# Shaping a nanobody against a SUI1 domain-containing protein

The target is a SUI1 domain-containing protein from Monilinia: MLPPIKMEQVENLKTVDPFADAGDVDLKSTNKIHIRSQQVSGPTKRDKEGNVKPRLVTTISGLPDRFDKKKILQFIKKKLACAGTIINDETWGEVIQLQGDLREEVQDFVSDRNGLELSRDLIVLH

The starting nanobody, numbered sequentially along its chain, is: EVQLVESGGGLVQTGGSLRLSCTASGSLSDVKNMGWYRQVPGTQYELVAGIDSSFDPYYEDSVKGRFTISRDNAKNTLYLQMNSLKPEDTGMYYCAGLWKGQPSASWGQGTQVTVSS

This is the structural model for those sequences.
């Protein structure tokens, strides 16, 4: 059973310019991709057994500017069946935010051959 | 792989209500995220409502206050109560869920919802 999502959506997640790197000398703050899980504000939720259930989001920051974050967000939402949005951060620019703790799943997508194909060495899990 | 079967779609007049059901072959206790998507043919899928393992619901702005997502783990069933339906709610509604240990969500085959003027 397959959704109608085309395989080519992954390739459309990138734009490639072989000359884009010619004048760029300050890449230190953008060299790593940060995947964080954060507890969001609000009432503490409990399951039927009374255990505390934190309300979590997963953020992805530091993705290279050649990636279309809106297209990536739409792909991830379908792949992982999650809610999500793009937020603006003073340091990181556009940051992808997903509902839930999806750090492992996002790491796999970022490094996967059928995902963003970035080295796991670029990924920092927090 | 978990199988998902949707039901409850149909034709309804503006202002009407429908309740969609999605029954899973796997335990909902093992799901990380589940939700309802809709699509008008030739367009992108739109997440309409979702629920995670903490039962924290999400709603797209256009349906907030009109739609209610819920799940019944004992019946392995996810529900979408759709009230005050509008013609722009017309589309194919799909249930999807991501189970622990799976790299991608499982999807159902869809159920058609048509809202007439």
């Amino acid at each position: 059973m397959l959704p109608p999502i085309k395989m080519e959506q992954v390739e459309n997640l990138k734009t490639v310019d072989p000359f884009a790197d010619a004048g760029d000398v300050d890449l230190k703050s953008t060299n790593k991709i940060h995947i964080r899980s954060q507890q969001v504000s609000g009432p503490t939720k409990r399951d039927k057994e009374g255990n505390v259930k934190p309300r979590l989001v997963t953020t992805i920051s530091g993705l290279p500017d050649r990636f279309d974050k809106k297209k990536i967000l739409q792909f991830i939402k379908k792949k992982l069946a999650c809610a999500g949005t793009i937020i603006n951060d003073e340091t990181w620019g556009e940051v992808i935010q997903l509902q839930g703790d999806l750090r492992e799943e996002v790491q796999d997508f970022v490094s996967d051959r059928n995902g963003l194909e970035l080295s796991r060495d670029l990924i920092v899990l927090h | 792989e978990v199988q998902l079967v949707e039901s409850g779609g149909g034709l309804v007049q503006t202002g009407g209500s429908l309740r969609l059901s999605c029954t899973a072959s796997g335990s909902l206790s093992d799901v990380k995220n589940m939700g309802w998507y809709r699509q008008v043919p030739g367009t992108q899928y739109e997440l309409v409502a979702g629920i995670d393992s903490s039962f924290d619901p999400y709603y797209e702005d256009s349906v907030k206050g009109r739609f209610t997502i819920s799940r019944d783990n004992a019946k392995n069933t996810l529900y979408l109560q759709m009230n005050s339906l509008k013609p722009e709610d017309t589309g194919m509604y799909y249930c999807a869920g991501l189970w622990k240990g799976q790299p991608s969500a499982s999807w159902g085959q869809g159920t058609q919802v048509t809202v007439s003027s």

The structures here are computed rather than measured, so every effect on binding is a prediction.

## CDR2 and the base of CDR3

What happens if the first round makes two changes to the binder, Asp56→Ser in CDR2 and Gly97→Asn in CDR3? Asp56 forms salt bridges with target Lys45 and Arg55, while Gly97 only grazes target Ala81.

Predicted binding is weaker, so the starting design remains the template, the best so far. The nanobody shifts its pose, Ser56 merely brushes the target, and Asn97 finds no lasting partner. Either the lost charge pairing or the added bulk could be responsible.

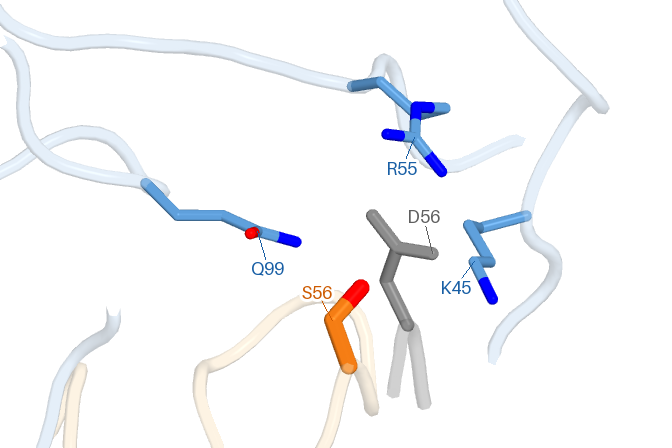
Asp56→Ser is shown with the old side chain in gray, the new in orange, and target Lys45, Arg55 and Gln99 in blue. Dashes in these pictures mark polar contacts in a single prediction; only those that persist from model to model count as bonds in the text.

Binder Asp52, also in CDR2, hydrogen-bonds to target Gln99. What does removing its charge with Asp52→Asn do?

Predicted affinity hardly moves, and the template stays. Asn52 only skims target Gln99 and Gly100, but binder Asn33 gains a hydrogen bond to the backbone of target Leu80, which may compensate.

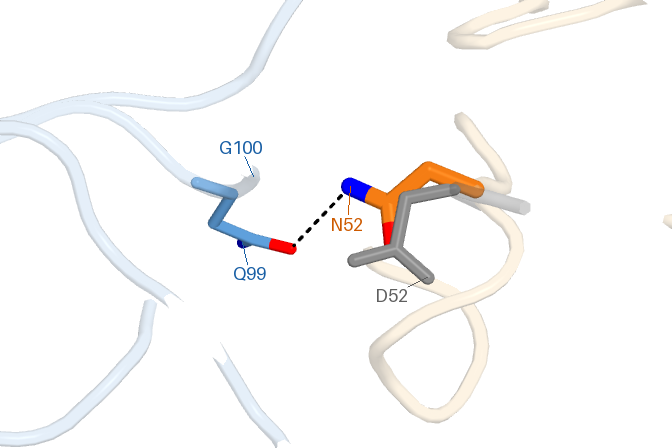
Asp52→Asn appears beside target Gln99 and Gly100.

Further along CDR2, Tyr58 rests against target Ala83. How does Tyr58→Asn fare?

The variant is predicted to bind about as well and is set aside. Asn58 makes just a glancing contact with target Gln99, suggesting that the ring's packing contributes little.

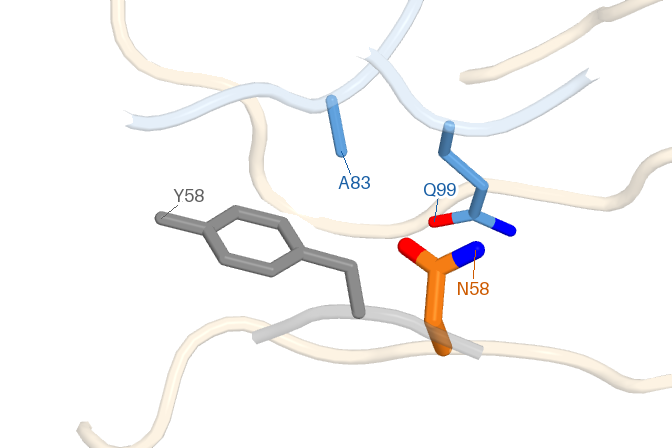
Tyr58→Asn is drawn with target Ala83 and Gln99.

## Loops facing target Lys79 to Cys82 and Gln99

In CDR1, Asn33 lies against target Ala81 and Cys82; in CDR3, Ala105 shares a backbone-to-backbone hydrogen bond with target Lys79. What follows from Asn33→Pro together with Ala105→Gly?

Predicted affinity falls sharply, and both are dropped. The variant cannot be placed reliably on the target, so contacts offer no explanation. Proline restricts a backbone and glycine loosens one, and either might disturb its loop.

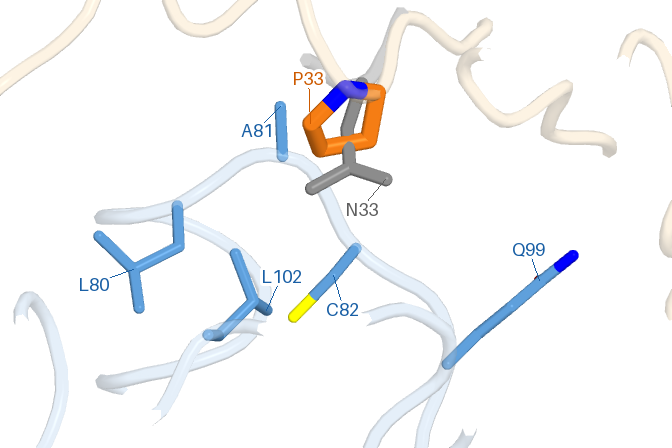
Asn33→Pro is laid onto the template's pose near target Leu80, Ala81 and Cys82.

What about Pro103→Thr in CDR3, where the proline lightly touches target Lys79 and Leu80?

Predicted binding is essentially unchanged, so proline stays. The backbone of Thr103 hydrogen-bonds to target Lys79, a gain perhaps offset by a more flexible loop.

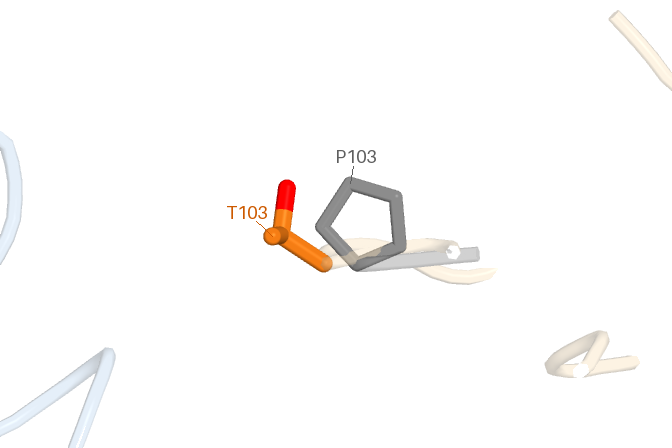
Pro103→Thr is shown with no target residue near enough to draw.

Suppose a round combines Asn33→Lys, at the contact with target Ala81 and Cys82, with Pro57→Val in CDR2, where proline grazes target Lys45. Which way does it go?

The pair is predicted to weaken binding greatly and is discarded. No trustworthy pose emerges. Lysine may be too long for its site, or CDR2 may need its proline; this round cannot separate the two.

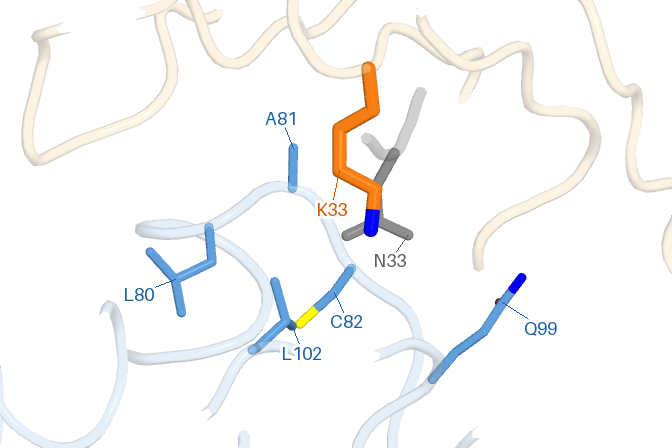
Asn33→Lys appears with target Ala81, Cys82 and Gln99.

What if Asp52→Leu replaces the binder's hydrogen bond partner for target Gln99 with a hydrophobic side chain?

Predicted affinity stays level, and the template keeps aspartate. Leu52 leans on Gln99, and binder Asn33 again bonds to the backbone of target Leu80. Position 52 seems to accept charged, polar and nonpolar side chains of about this size.

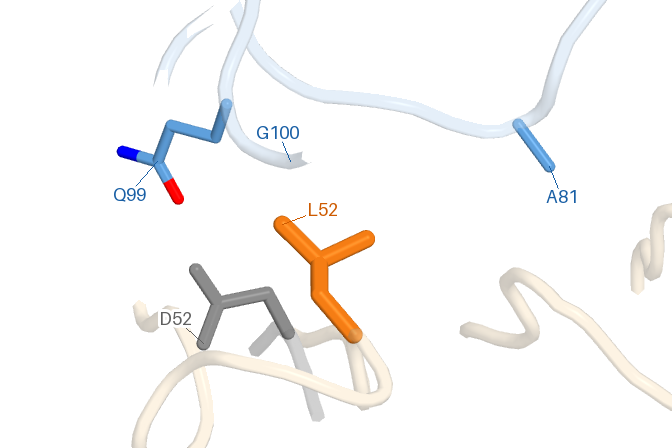
Asp52→Leu is drawn among target Ala81, Gln99 and Gly100.

How does the binder respond to Asn33→Ser alone, which shortens the side chain lying against target Ala81 and Cys82?

It is predicted to bind better and becomes the template. Ser33 keeps the contact with Cys82 and hydrogen-bonds to the backbone of Ala81. A small hydroxyl-bearing side chain probably suits so close an approach to the target's main chain.

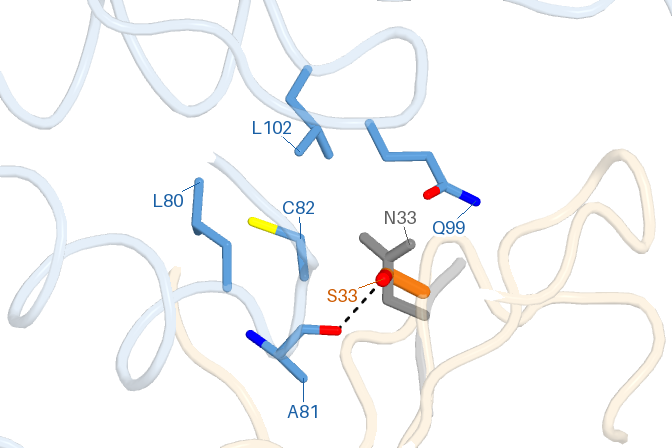
Asn33→Ser is shown near target Leu80, Ala81 and Cys82.

## CDR2 and target Arg55

In this template, binder Asp56 forms a salt bridge with target Arg55, and its backbone hydrogen-bonds to target Gln99. What would you expect from Asp56→Tyr?

Predicted affinity rises, and Tyr56 joins Ser33 in the template. The backbone bond survives, and the ring now lies against Arg55. Aromatic rings pair well with arginine's flat guanidinium group, and that packing may be worth more than a salt bridge competing with water.

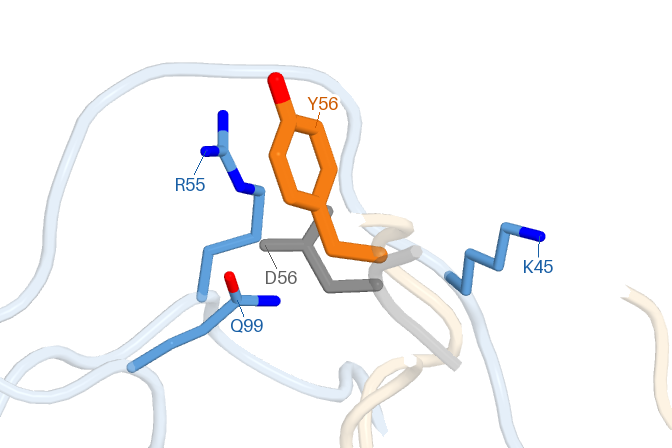
Asp56→Tyr appears with target Lys45, Arg55 and Gln99.

## CDR1 and CDR3 around target Ala81

Binder Ser33 bonds to the backbone of target Ala81 and touches Cys82. What does Ser33→Pro do?

Predicted binding is much weaker, so serine stays. Pro33 contacts target Ala81, Cys82 and Leu102 but cannot donate the hydrogen bond. Contacts shift elsewhere too: CDR2 gains bonds to the backbones of target Lys53 and Asp101, while Tyr56 loses its bond to target Gln99 and CDR3 loses some packing. The missing hydroxyl and a constrained backbone are plausible causes.

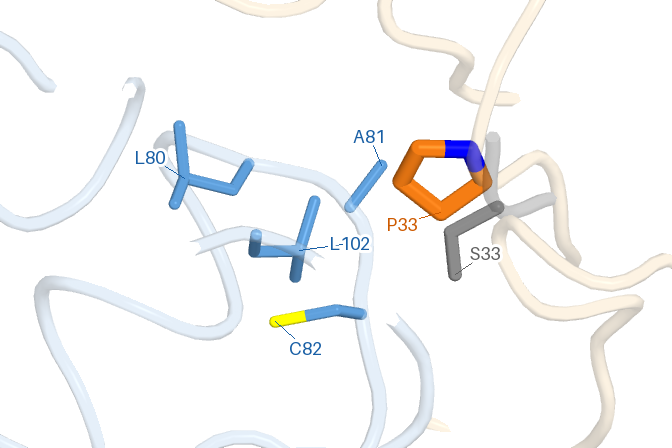
Ser33→Pro is drawn beside target Ala81, Cys82 and Leu102.

And Ser33→Gln, which offers a longer polar side chain in place of the serine bonded to target Ala81?

Predicted affinity is far lower, and the change is rejected. Gln33 sits against target Ala81 and Cys82 but bonds to the backbone of Gln99 instead, while binder Trp107 picks up target Pro4's neighbor, Pro3. Size and the placement of the hydrogen bond appear to matter more than polarity alone.

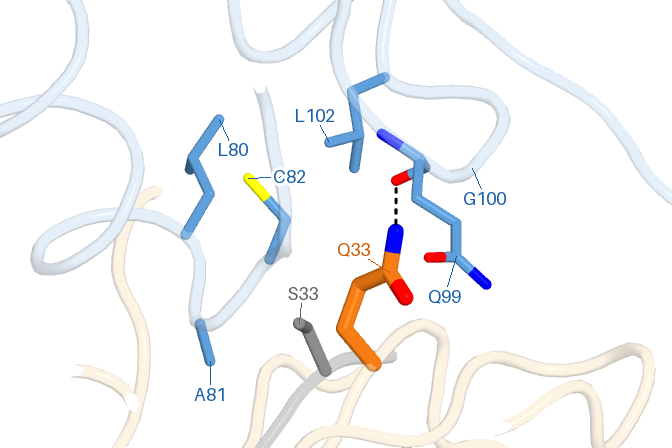
Ser33→Gln is shown with target Ala81, Cys82 and Gln99.

In CDR3, Ser104 hydrogen-bonds to target Lys79. What comes of Ser104→Tyr?

There is little difference in predicted binding, and the template stands. Tyr104 lies along target Lys79 and hydrogen-bonds to target Asp112, apparently an even trade.

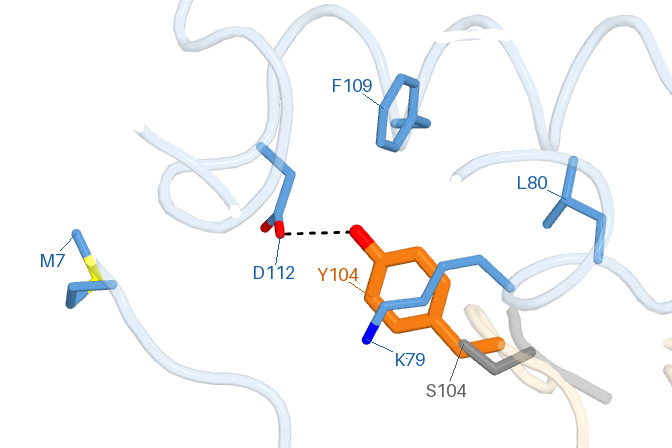
Ser104→Tyr appears near target Lys79, Phe109 and Asp112.

Binder Gly97 scarcely reaches target Ala81. What happens when Gly97→Trp puts the largest side chain there?

This is predicted to weaken binding, so glycine remains. Trp97 makes no stable target contact, and although binder Tyr56 gains a hydrogen bond to target Arg55, binder Leu98 loses its contact with target Glu105. Bulk here may displace CDR3, which would also fit the earlier round containing Asn97.

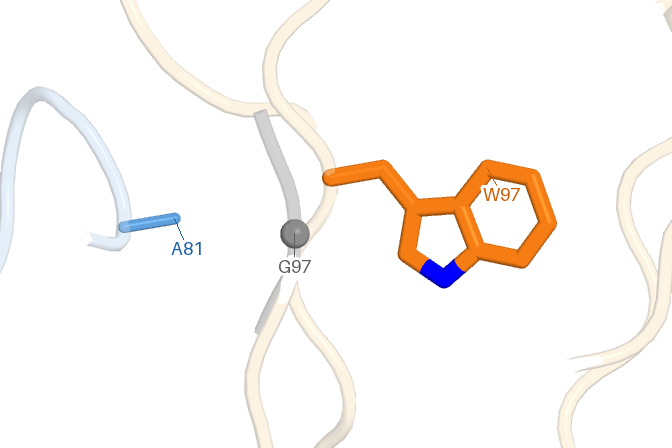
Gly97→Trp is drawn with target Ala81.

## CDR2 and the target loop from Lys45 to Arg55

Binder Ser54 and Phe55 both brush target Lys45 and Lys53, and the serine also skims target Pro54 and Arg55. How do Ser54→Ala and Phe55→Tyr fare together?

They are predicted to strengthen binding, and both enter the template. Ala54 settles against target Lys53 and Tyr55 against target Lys45. Binder Tyr56 now hydrogen-bonds to the backbones of both lysines and presses on Lys53. The two loops seem to fit more closely, though neither change can be credited alone.

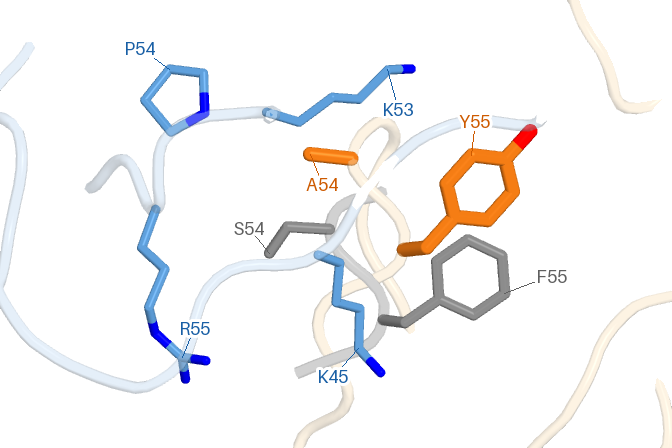
Ser54→Ala and Phe55→Tyr are shown with target Lys45, Lys53, Pro54 and Arg55.

## The target's helices at Lys79 and Glu105

In CDR1, Lys32 forms a salt bridge with target Glu105, bonds to the backbone of Asp101 and touches Leu102; in CDR3, Ser104 bonds to target Lys79. What results from Lys32→Arg with Ser104→Phe?

Predicted affinity is much the same, and neither is kept. Arg32 preserves both polar interactions, Phe104 rests on target Lys79, Asp112 and Asn114, and CDR2 adds contacts with target Gly100 and Lys45. The contacts do not explain why these additions bring no net gain.

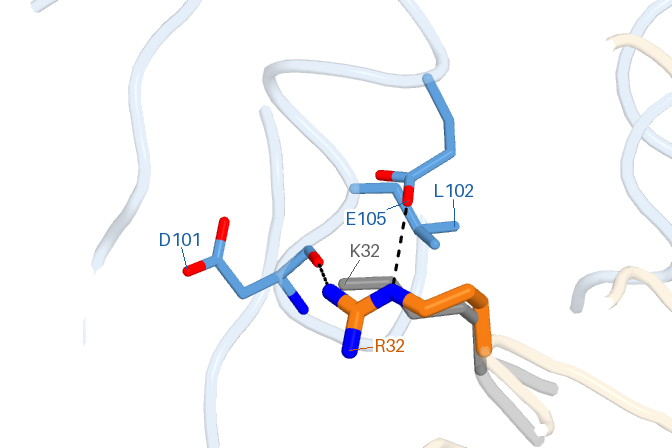
Lys32→Arg appears beside target Asp101, Leu102 and Glu105.

## The whole interface

The best design carries Asn33→Ser, Ser54→Ala, Phe55→Tyr and Asp56→Tyr, has a confidently modeled interface, and is predicted to bind far better than the start: EVQLVESGGGLVQTGGSLRLSCTASGSLSDVKSMGWYRQVPGTQYELVAGIDSAYYPYYEDSVKGRFTISRDNAKNTLYLQMNSLKPEDTGMYYCAGLWKGQPSASWGQGTQVTVSS

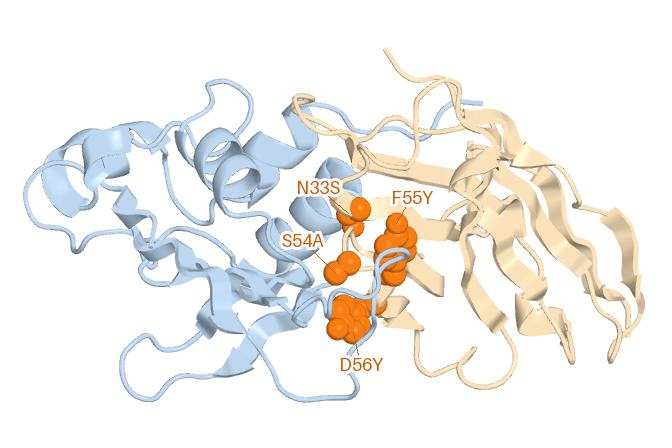
The final complex shows the target in pale blue and the binder in pale orange, with changed side chains as orange spheres.

The predictions favor a small hydrogen bond donor at binder position 33, facing the backbone of target Ala81. Against the target's basic loop they favor tyrosine over aspartate at 56, supported by the Ala54 and Tyr55 pair. A positive side chain at 32 pairs with target Glu105, CDR3 holds target Lys79 to Ala81, and framework Tyr37, Tyr45, Leu47 and Trp107 add contacts whose importance is untested.

Binder positions 52, 58, 103 and 104 tolerate the changes tried without benefit. The predictions argue against proline or long side chains at 33, and against bulk at 97.